Designing a minibinder against a bacterial universal stress protein

The surface that the binder covers on this bacterial universal stress protein centres on the exposed edge of a β-strand near the end of the chain. Beside that edge lies a largely nonpolar patch formed by a helix and the amino terminus, and an arginine-rich helix sits nearby.

Target sequence: MKKISRILYATDFSESSAPAAEYALTLAQLAGADIHVLHVIGELEDKRRGRIPPEAFELFEKEIEVHVVKEMDQFCRQHLRDEVRYTTETTIGKPFQVILATARSQNADLIVMGTHGRTGIEHVLMGSTAERVVRRSPIPVLTVPCHDGK

Starting binder, 93 residues: PLTEDEALREIKEALNGEISDDIEKIFRFAVAMALPLYFPLGPGRYIRQYIDDGDIVLELYEEEEERRRRRDRDDDDDDDRRYRRRRRRRFRR

The two are predicted to dock like this:
Amino acid sequence: MKKISRILYATDFSESSAPAAEYALTLAQLAGADIHVLHVIGELEDKRRGRIPPEAFELFEKEIEVHVVKEMDQFCRQHLRDEVRYTTETTIGKPFQVILATARSQNADLIVMGTHGRTGIEHVLMGSTAERVVRRSPIPVLTVPCHDGK
Amino acid sequence: PLTEDEALREIKEALNGEISDDIEKIFRFAVAMALPLYFPLGPGRYIRQYIDDGDIVLELYEEEEERRRRRDRDDDDDDDRRYRRRRRRRFRR
Repeated sequence: MKKISRILYATDFSESSAPAAEYALTLAQLAGADIHVLHVIGELEDKRRGRIPPEAFELFEKEIEVHVVKEMDQFCRQHLRDEVRYTTETTIGKPFQVILATARSQNADLIVMGTHGRTGIEHVLMGSTAERVVRRSPIPVLTVPCHDGK
Repeated sequence: PLTEDEALREIKEALNGEISDDIEKIFRFAVAMALPLYFPLGPGRYIRQYIDDGDIVLELYEEEEERRRRRDRDDDDDDDRRYRRRRRRRFRR
């Protein structure tokens, strides 16, 4: 591997994710790399999904999608500014699978992701999601400790 | 535990004797900032940095092949049986 040209930054838009974004920006500037920003929308569990009529579920997914695109734009403007070239992606799926698949499809040379405290999805990312990414990643992984968003 | 130079030497060996300036800069930056870092060297082998009781620890980790294969099978089985994807969208700028 001769050069770091593309950094995959996985974010959940939380305030605790801001330190990871700043490190991803700094590393991109240090290497002259682009950033691909990824947000993974968690899937609904099977038993909860069955309580939503199909047509309402489609509308719900569309509204989530619109909201997430707006949040992604705001997050990137606030934390990456115009200081680095970046692209964005929002994908529904299991976080560790989507992170690894996106790293491959975007030809990432480094993964940057945050870790979280003892909250639900944040706990998974800090525990099993990060562990699964590290075990399977063919490229370096940098994890940034999160702090409680107080 | 490894020094930074020892860890870079292991990375260099894994990359067939050559390491780019970018990789070295990022590695040294992560160490300087005490960021947990995982650098793969091959199947089940990686350099990791973590904090133990306030101290930065940098080490070469090697997972036994049998344990690695067992874990990979368990993860794949769980993932395949528990996840459904209804929709995948990409938004690019």

At the start, the binder's first strand, residues 36 to 40, runs along the target's strand edge and makes backbone hydrogen bonds with target V141 and T143. The binder's second helix lies across target I4, Y23, L27 and L30, and an acidic binder loop meets target R132, R135 and R136.

Every structure and outcome here is a model's prediction, not an experimental measurement. Each step edits the binder and is compared with the parent sequence, meaning the best design up to that point.

1. Q: Is the interaction with the target likely to be reinforced by P40Y? A: No, it is likely to be badly undermined. Binder P40 ends the first strand and rests against the target loop of P138, I139 and P140. With tyrosine there, the binder can no longer be placed reliably on the target. Proline is compact and restricts the backbone, so a large aromatic side chain plausibly crowds the loop or loosens the end of the strand. The edit is dropped.

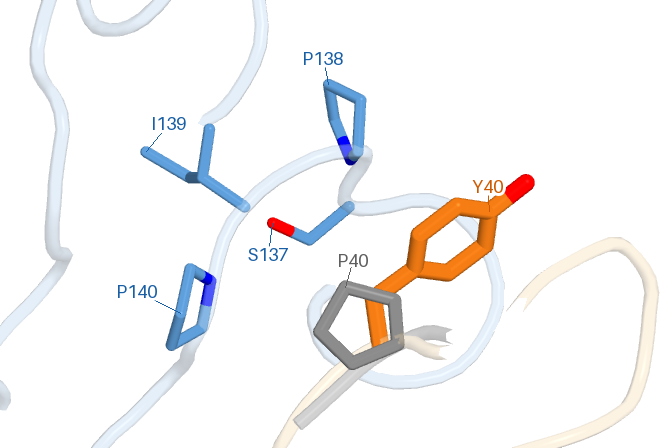
P40Y, with the variant laid onto the parent's pose, showing the old side chain in gray, the new one in orange and target S137, P138, I139 and P140 in blue. The close-ups each come from a single predicted structure, whose polar contacts are dashed; only those that persist from model to model count as bonds in the text.

2. Q: How do L35Y, L37M and R86Q together rate as a modification to binding? A: Harmful, most likely. Binder L35, just before the first strand, touches target Y23 and L142, and binder L37 also leans on L142. Binder R86, in the fourth strand, has no lasting contact. The variant has no dependable bound arrangement. Disturbing the two leucines on their nonpolar patch seems the likelier cause, but the edits cannot be separated. The parent sequence stays.

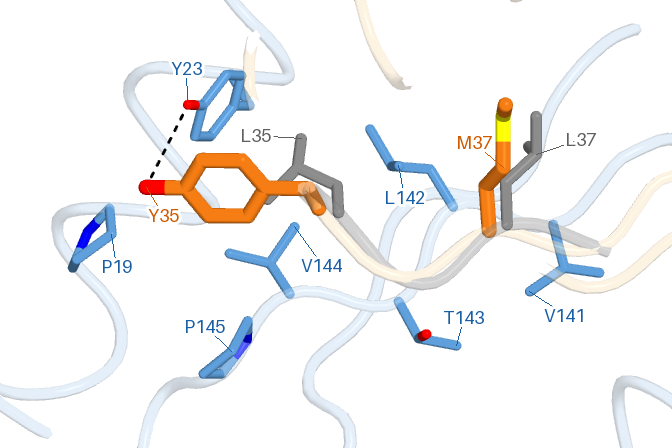
L35Y and L37M beside target residues including Y23, L142, V144 and P145.

3. Q: Does the variant with Y38I and D72Q show enhanced predicted affinity over the parent sequence? A: No, predicted affinity is greatly diminished. Binder Y38 lies against target V134 while its backbone pairs with target V141, and binder D72, in the acidic loop, forms a salt bridge with target R135. The model finds no trustworthy placement for the variant. Isoleucine removes a broad ring from the paired strand and glutamine removes a charge, and this step alone cannot divide the blame. Neither edit is kept.

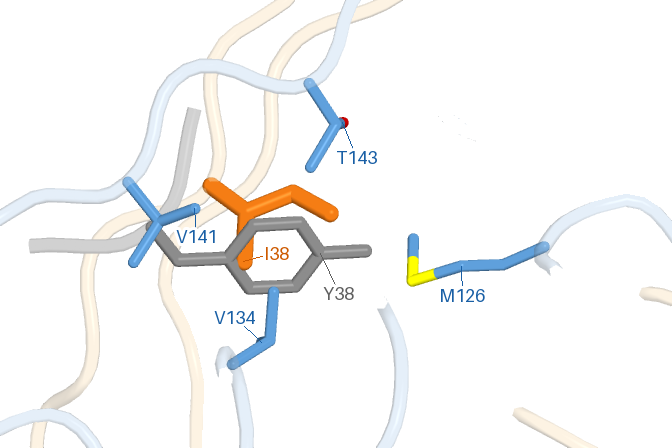
Y38I with target M126, V134, V141 and T143.

4. Q: What's the likely effect of D22I, P36Y and F39L? A: Likely a large loss in binding. Binder D22, in the second helix, sits against target K3, I4 and A31 and hydrogen-bonds to the I4 backbone. In the first strand, binder P36 pairs with target T143 and touches P145, while binder F39 covers target P140. How the variant would sit is uncertain. An isoleucine side chain cannot make the aspartate's hydrogen bond, and both strand edits change shape at the interface, so any of the three may contribute. All are discarded.

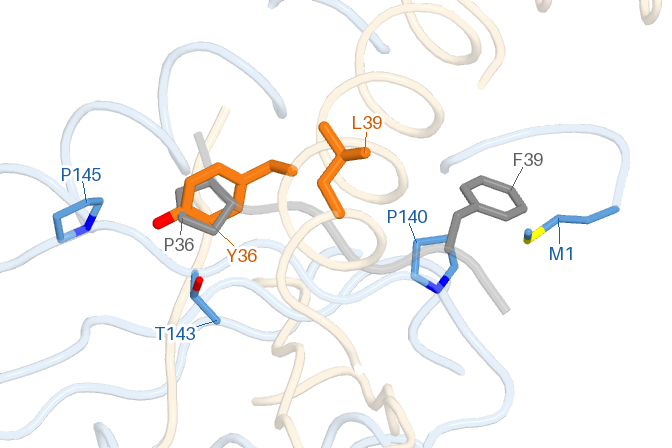
P36Y and F39L, with the variant laid onto the parent's pose, near target M1, P140, T143 and P145.

5. Q: Are L35I and P40L likely to reinforce the interaction? A: No, they are likely to undermine it severely. In the parent sequence, L35 meets target Y23 and L142 at one end of the paired strand, and P40 meets target P138 to P140 at the other. The variant yields no convincing complex. A second loss involving binder P40 suggests that proline suits this loop, although branching closer to the backbone at position 35 could also hurt. The parent sequence is unchanged.

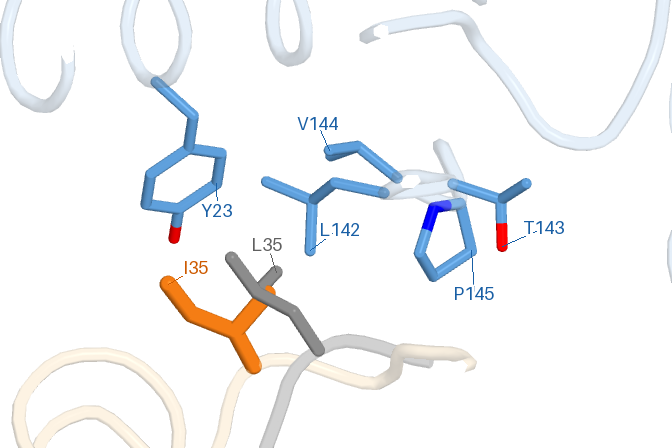
L35I with target Y23, L142, T143, V144 and P145.

6. Q: How does R85L rate as a modification to binding? A: Neutral, most likely. Binder R85, in the fourth strand, only grazes target E43, and the leucine only grazes target I92. The binder shifts, bringing its S20 against target M1 and its D78 into a backbone hydrogen bond with target K94, with no net benefit. Position 85 appears too peripheral for this swap to matter, and the edit is not carried forward.

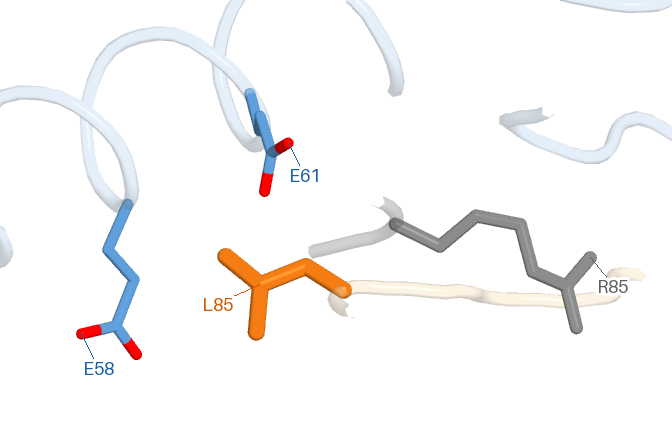
R85L, with the old binder laid onto the new pose, shown with target E58 and E61.

7. Q: Does the variant with D72R, Y83F and F91Y show enhanced predicted affinity? A: No, it is predicted to be comparable. Binder position 72 loses its salt bridge to target R135. In the fourth strand, position 83 loses faint contact with target E43 and P95, and position 91 leaves target E65 and V69. As the binder moves, its R71 also leaves the like-charged target R135, which may offset the losses. The salt bridge looks dispensable, pointing toward Y38I as the greater problem in step 3. The parent sequence stays.

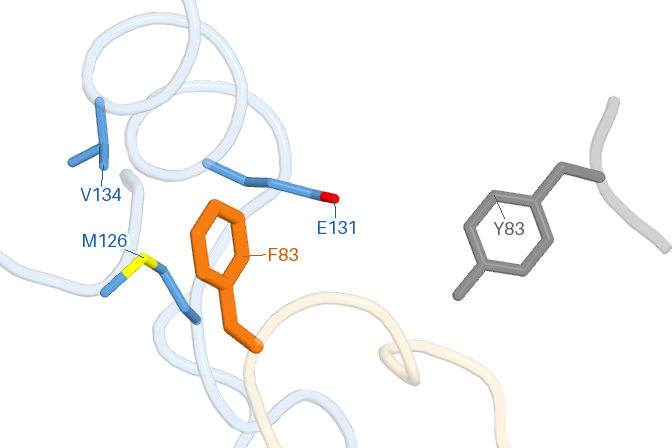
Y83F, with the old binder laid onto the new pose, shown with target M126, E131 and V134.

8. Q: What's the likely effect of Y38F? A: Likely a loss in binding. The phenylalanine keeps the backbone bond to target V141 and the contact with V134, and adds target M126 and T143. The binder shifts, and its E63 replaces its D72 as the partner of target R135. These contacts do not explain the loss. Because only a hydroxyl is removed, the result suggests that tyrosine offers something here beyond its ring. Binder Y38 is retained.

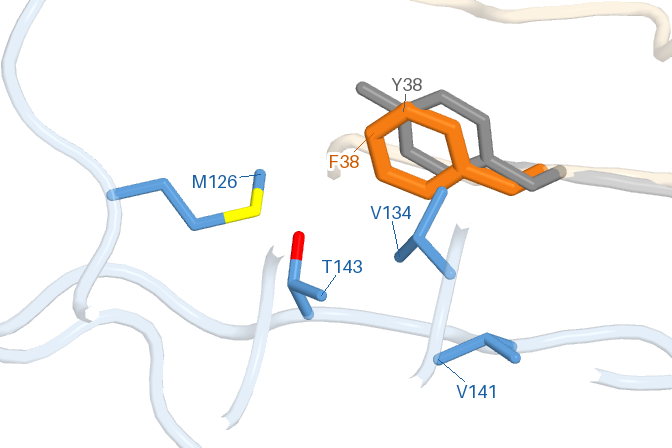
Y38F among target M126, V134, V141 and T143.

9. Q: Is the interaction likely to be reinforced by L37F? A: Yes, likely reinforced. In the first strand, leucine reaches only target L142, whereas phenylalanine spans target P140 and L142. The binder resettles, so that its Y46, in the second strand, hydrogen-bonds to the backbone of target V134 and R135, and its S20 meets target M1. The larger ring probably fills the nonpolar space beside the strand edge more completely. L37F joins the parent sequence.

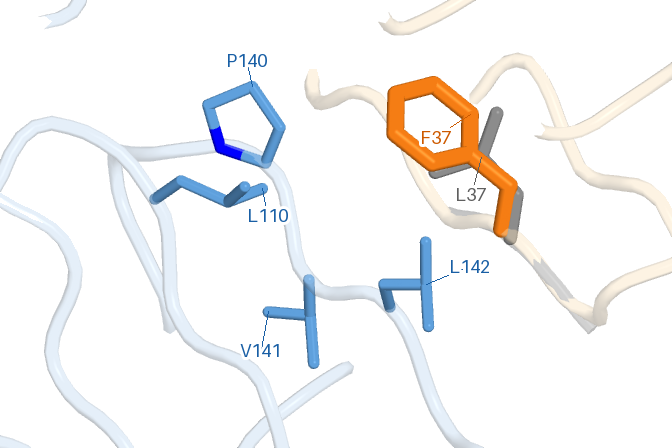
L37F with target L110, P140, V141 and L142.

10. Q: How do E18G, M33E and Y83F rate as a modification to binding? A: Beneficial, most likely. Binder M33, in the second helix, rests on target Y23, and glutamate keeps that contact while adding a hydrogen bond to it. Binder loop position 18 trades a glancing contact with target M1 for one with K2. Position 83 loses its light touch on target E61 and I92, and a shift brings binder D79 against target K94. The new hydrogen bond is a plausible explanation, but no variant isolates it. All three edits are carried forward.

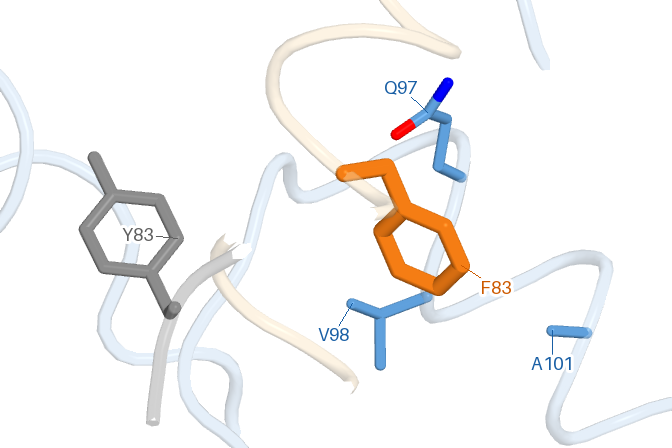
Y83F, with the old binder laid onto the new pose, shown with target Q97, V98 and A101.

11. Q: Does the variant with F29I and P36M show enhanced predicted affinity over the parent sequence? A: No, computed affinity is sharply diminished. From the second helix, binder F29 spreads across target Y23, T26, L27 and L30, while binder P36 pairs with target T143 and touches P145. The model cannot settle on a placement for the variant. Isoleucine may cover too little of the target helix, and methionine may fit poorly at the strand's start. Both edits are dropped.

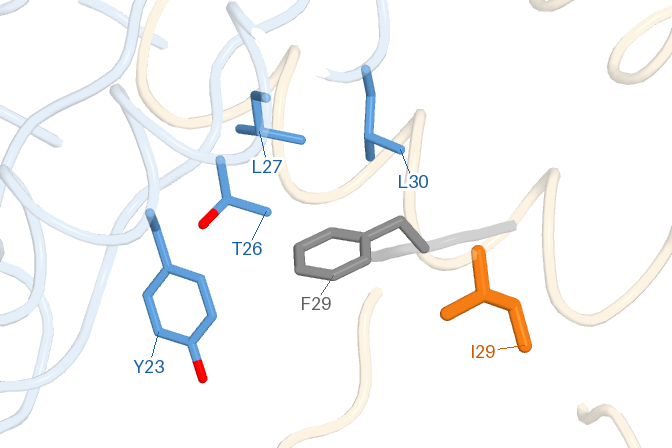
F29I, with the variant laid onto the parent's pose, facing target Y23, T26, L27 and L30.

12. Q: What's the likely effect of E33P, F37L and D72E? A: Likely a heavy loss in binding. In the parent sequence, E33 hydrogen-bonds to target Y23, F37 lies on target L142 and D72 pairs with target R135. No reliable complex emerges after the edits. Proline cannot make that side-chain bond and tends to distort helices, and F37L undoes step 9. Both are stronger suspects than D72E, which preserves the charge. None is kept.

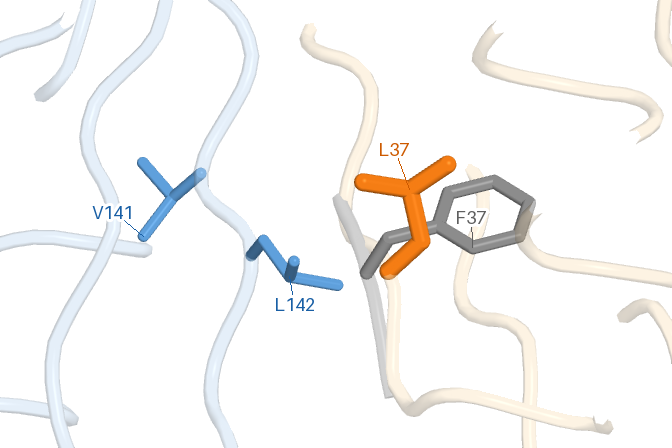
F37L beside target V141 and L142.

13. Q: Is F29V likely to reinforce the interaction? A: No, it is likely to undermine it greatly. Where the ring covers target Y23, T26, L27 and L30, valine only brushes L27 and L30. The binder also moves, so its P40 leaves target P140 and its Y46 loses the hydrogen bonds to target V134 and R135. This single edit suggests that F29 anchors the wider interface, which also fits step 11. The parent sequence keeps F29.

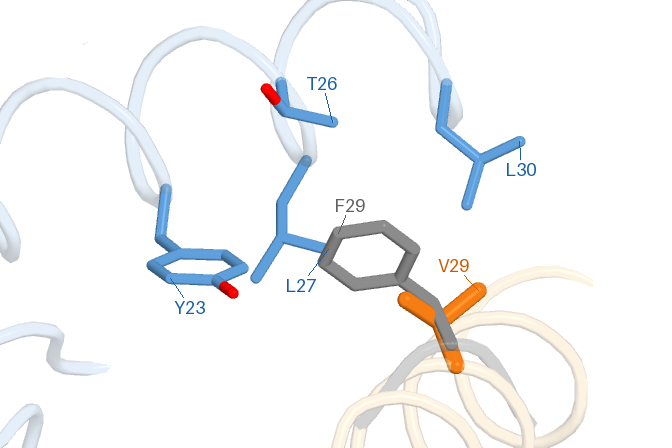
F29V facing target Y23, T26, L27 and L30.

14. Q: How does L35E rate as a modification to binding? A: Very harmful, most likely. Binder L35 nestles against target Y23 and L142, and with glutamate there the binder has no well-defined position. The probable cost is burying a charge against nonpolar side chains. Glutamate is accommodated at binder position 33, where it hydrogen-bonds to target Y23, but that tolerance does not extend to position 35. The edit is discarded.

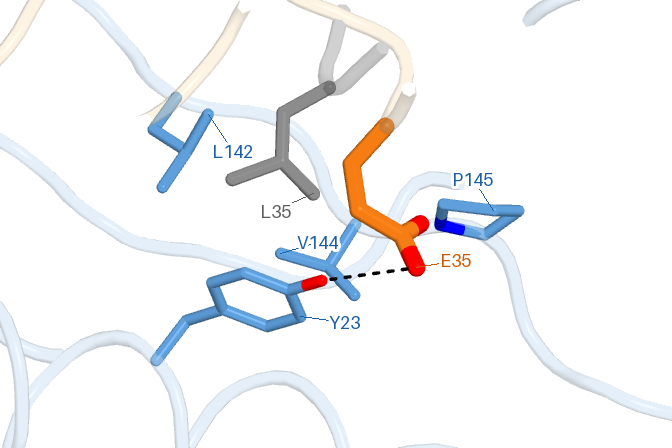
L35E with target Y23, L142, V144 and P145.

15. Q: Does the variant with I19M and P36T show enhanced predicted affinity over the parent sequence? A: Yes, it is predicted to be enhanced. Binder I19, in a loop, has no lasting contact, and methionine just reaches target M1. Threonine at position 36 keeps the backbone bond to target T143 but gives up proline's packing against T143 and P145. The binder shifts, so that its L15 meets target M1 and its G18 and S20 make backbone-to-backbone hydrogen bonds with that residue. Meanwhile binder I23, I26 and F39 lose contact with target K2, L110 and P140, respectively. Threonine's preference for strands and the closer hold on the target's amino terminus may both help, but neither edit is tested alone. Both are kept.

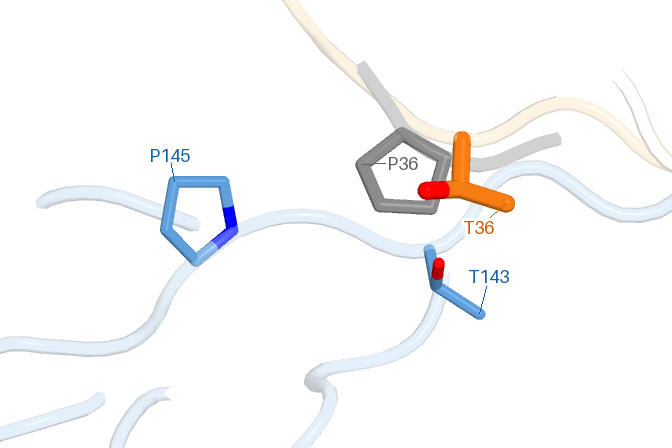
P36T beside target T143 and P145.

The best design overall is the product of step 15. It carries E18G, I19M, M33E, P36T, L37F and Y83F, has a confidently modelled interface, and is predicted to bind far better than the starting binder.

Final sequence: PLTEDEALREIKEALNGGMSDDIEKIFRFAVAEALTFYFPLGPGRYIRQYIDDGDIVLELYEEEEERRRRRDRDDDDDDDRRFRRRRRRRFRR

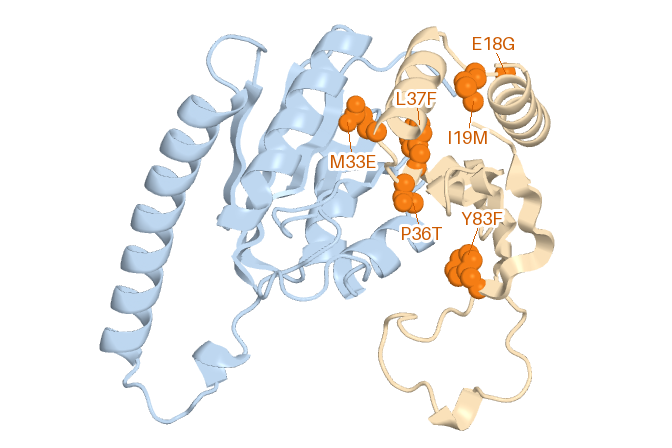
The whole final complex, with the target in pale blue, the binder in pale orange and the side chains that differ from the start as orange spheres.

Against this target, the predictions favor a binder strand that pairs with the backbone of target V141 and T143 and has well-fitted side chains along it. They prefer phenylalanine to leucine at binder position 37, over target P140 and L142, and tyrosine to phenylalanine at 38, beside target V134. Leucine at 35 and proline at 40 are favored at the strand's two ends. On the binder's second helix, they favor a broad aromatic ring at 29 to cover target Y23, T26, L27 and L30.

With less certainty, because the edits come in groups, the predictions also favor glutamate at binder position 33 as a hydrogen-bond partner for target Y23, threonine at 36, and a loop around positions 18 to 20 whose backbone pairs with target M1. They show little gain from the combined edits at binder positions 72, 83 and 91, or from the edit at 85. They argue most clearly against a small side chain at 29, a negative charge at 35, removal of the hydroxyl at 38 and a bulky replacement for proline at 40.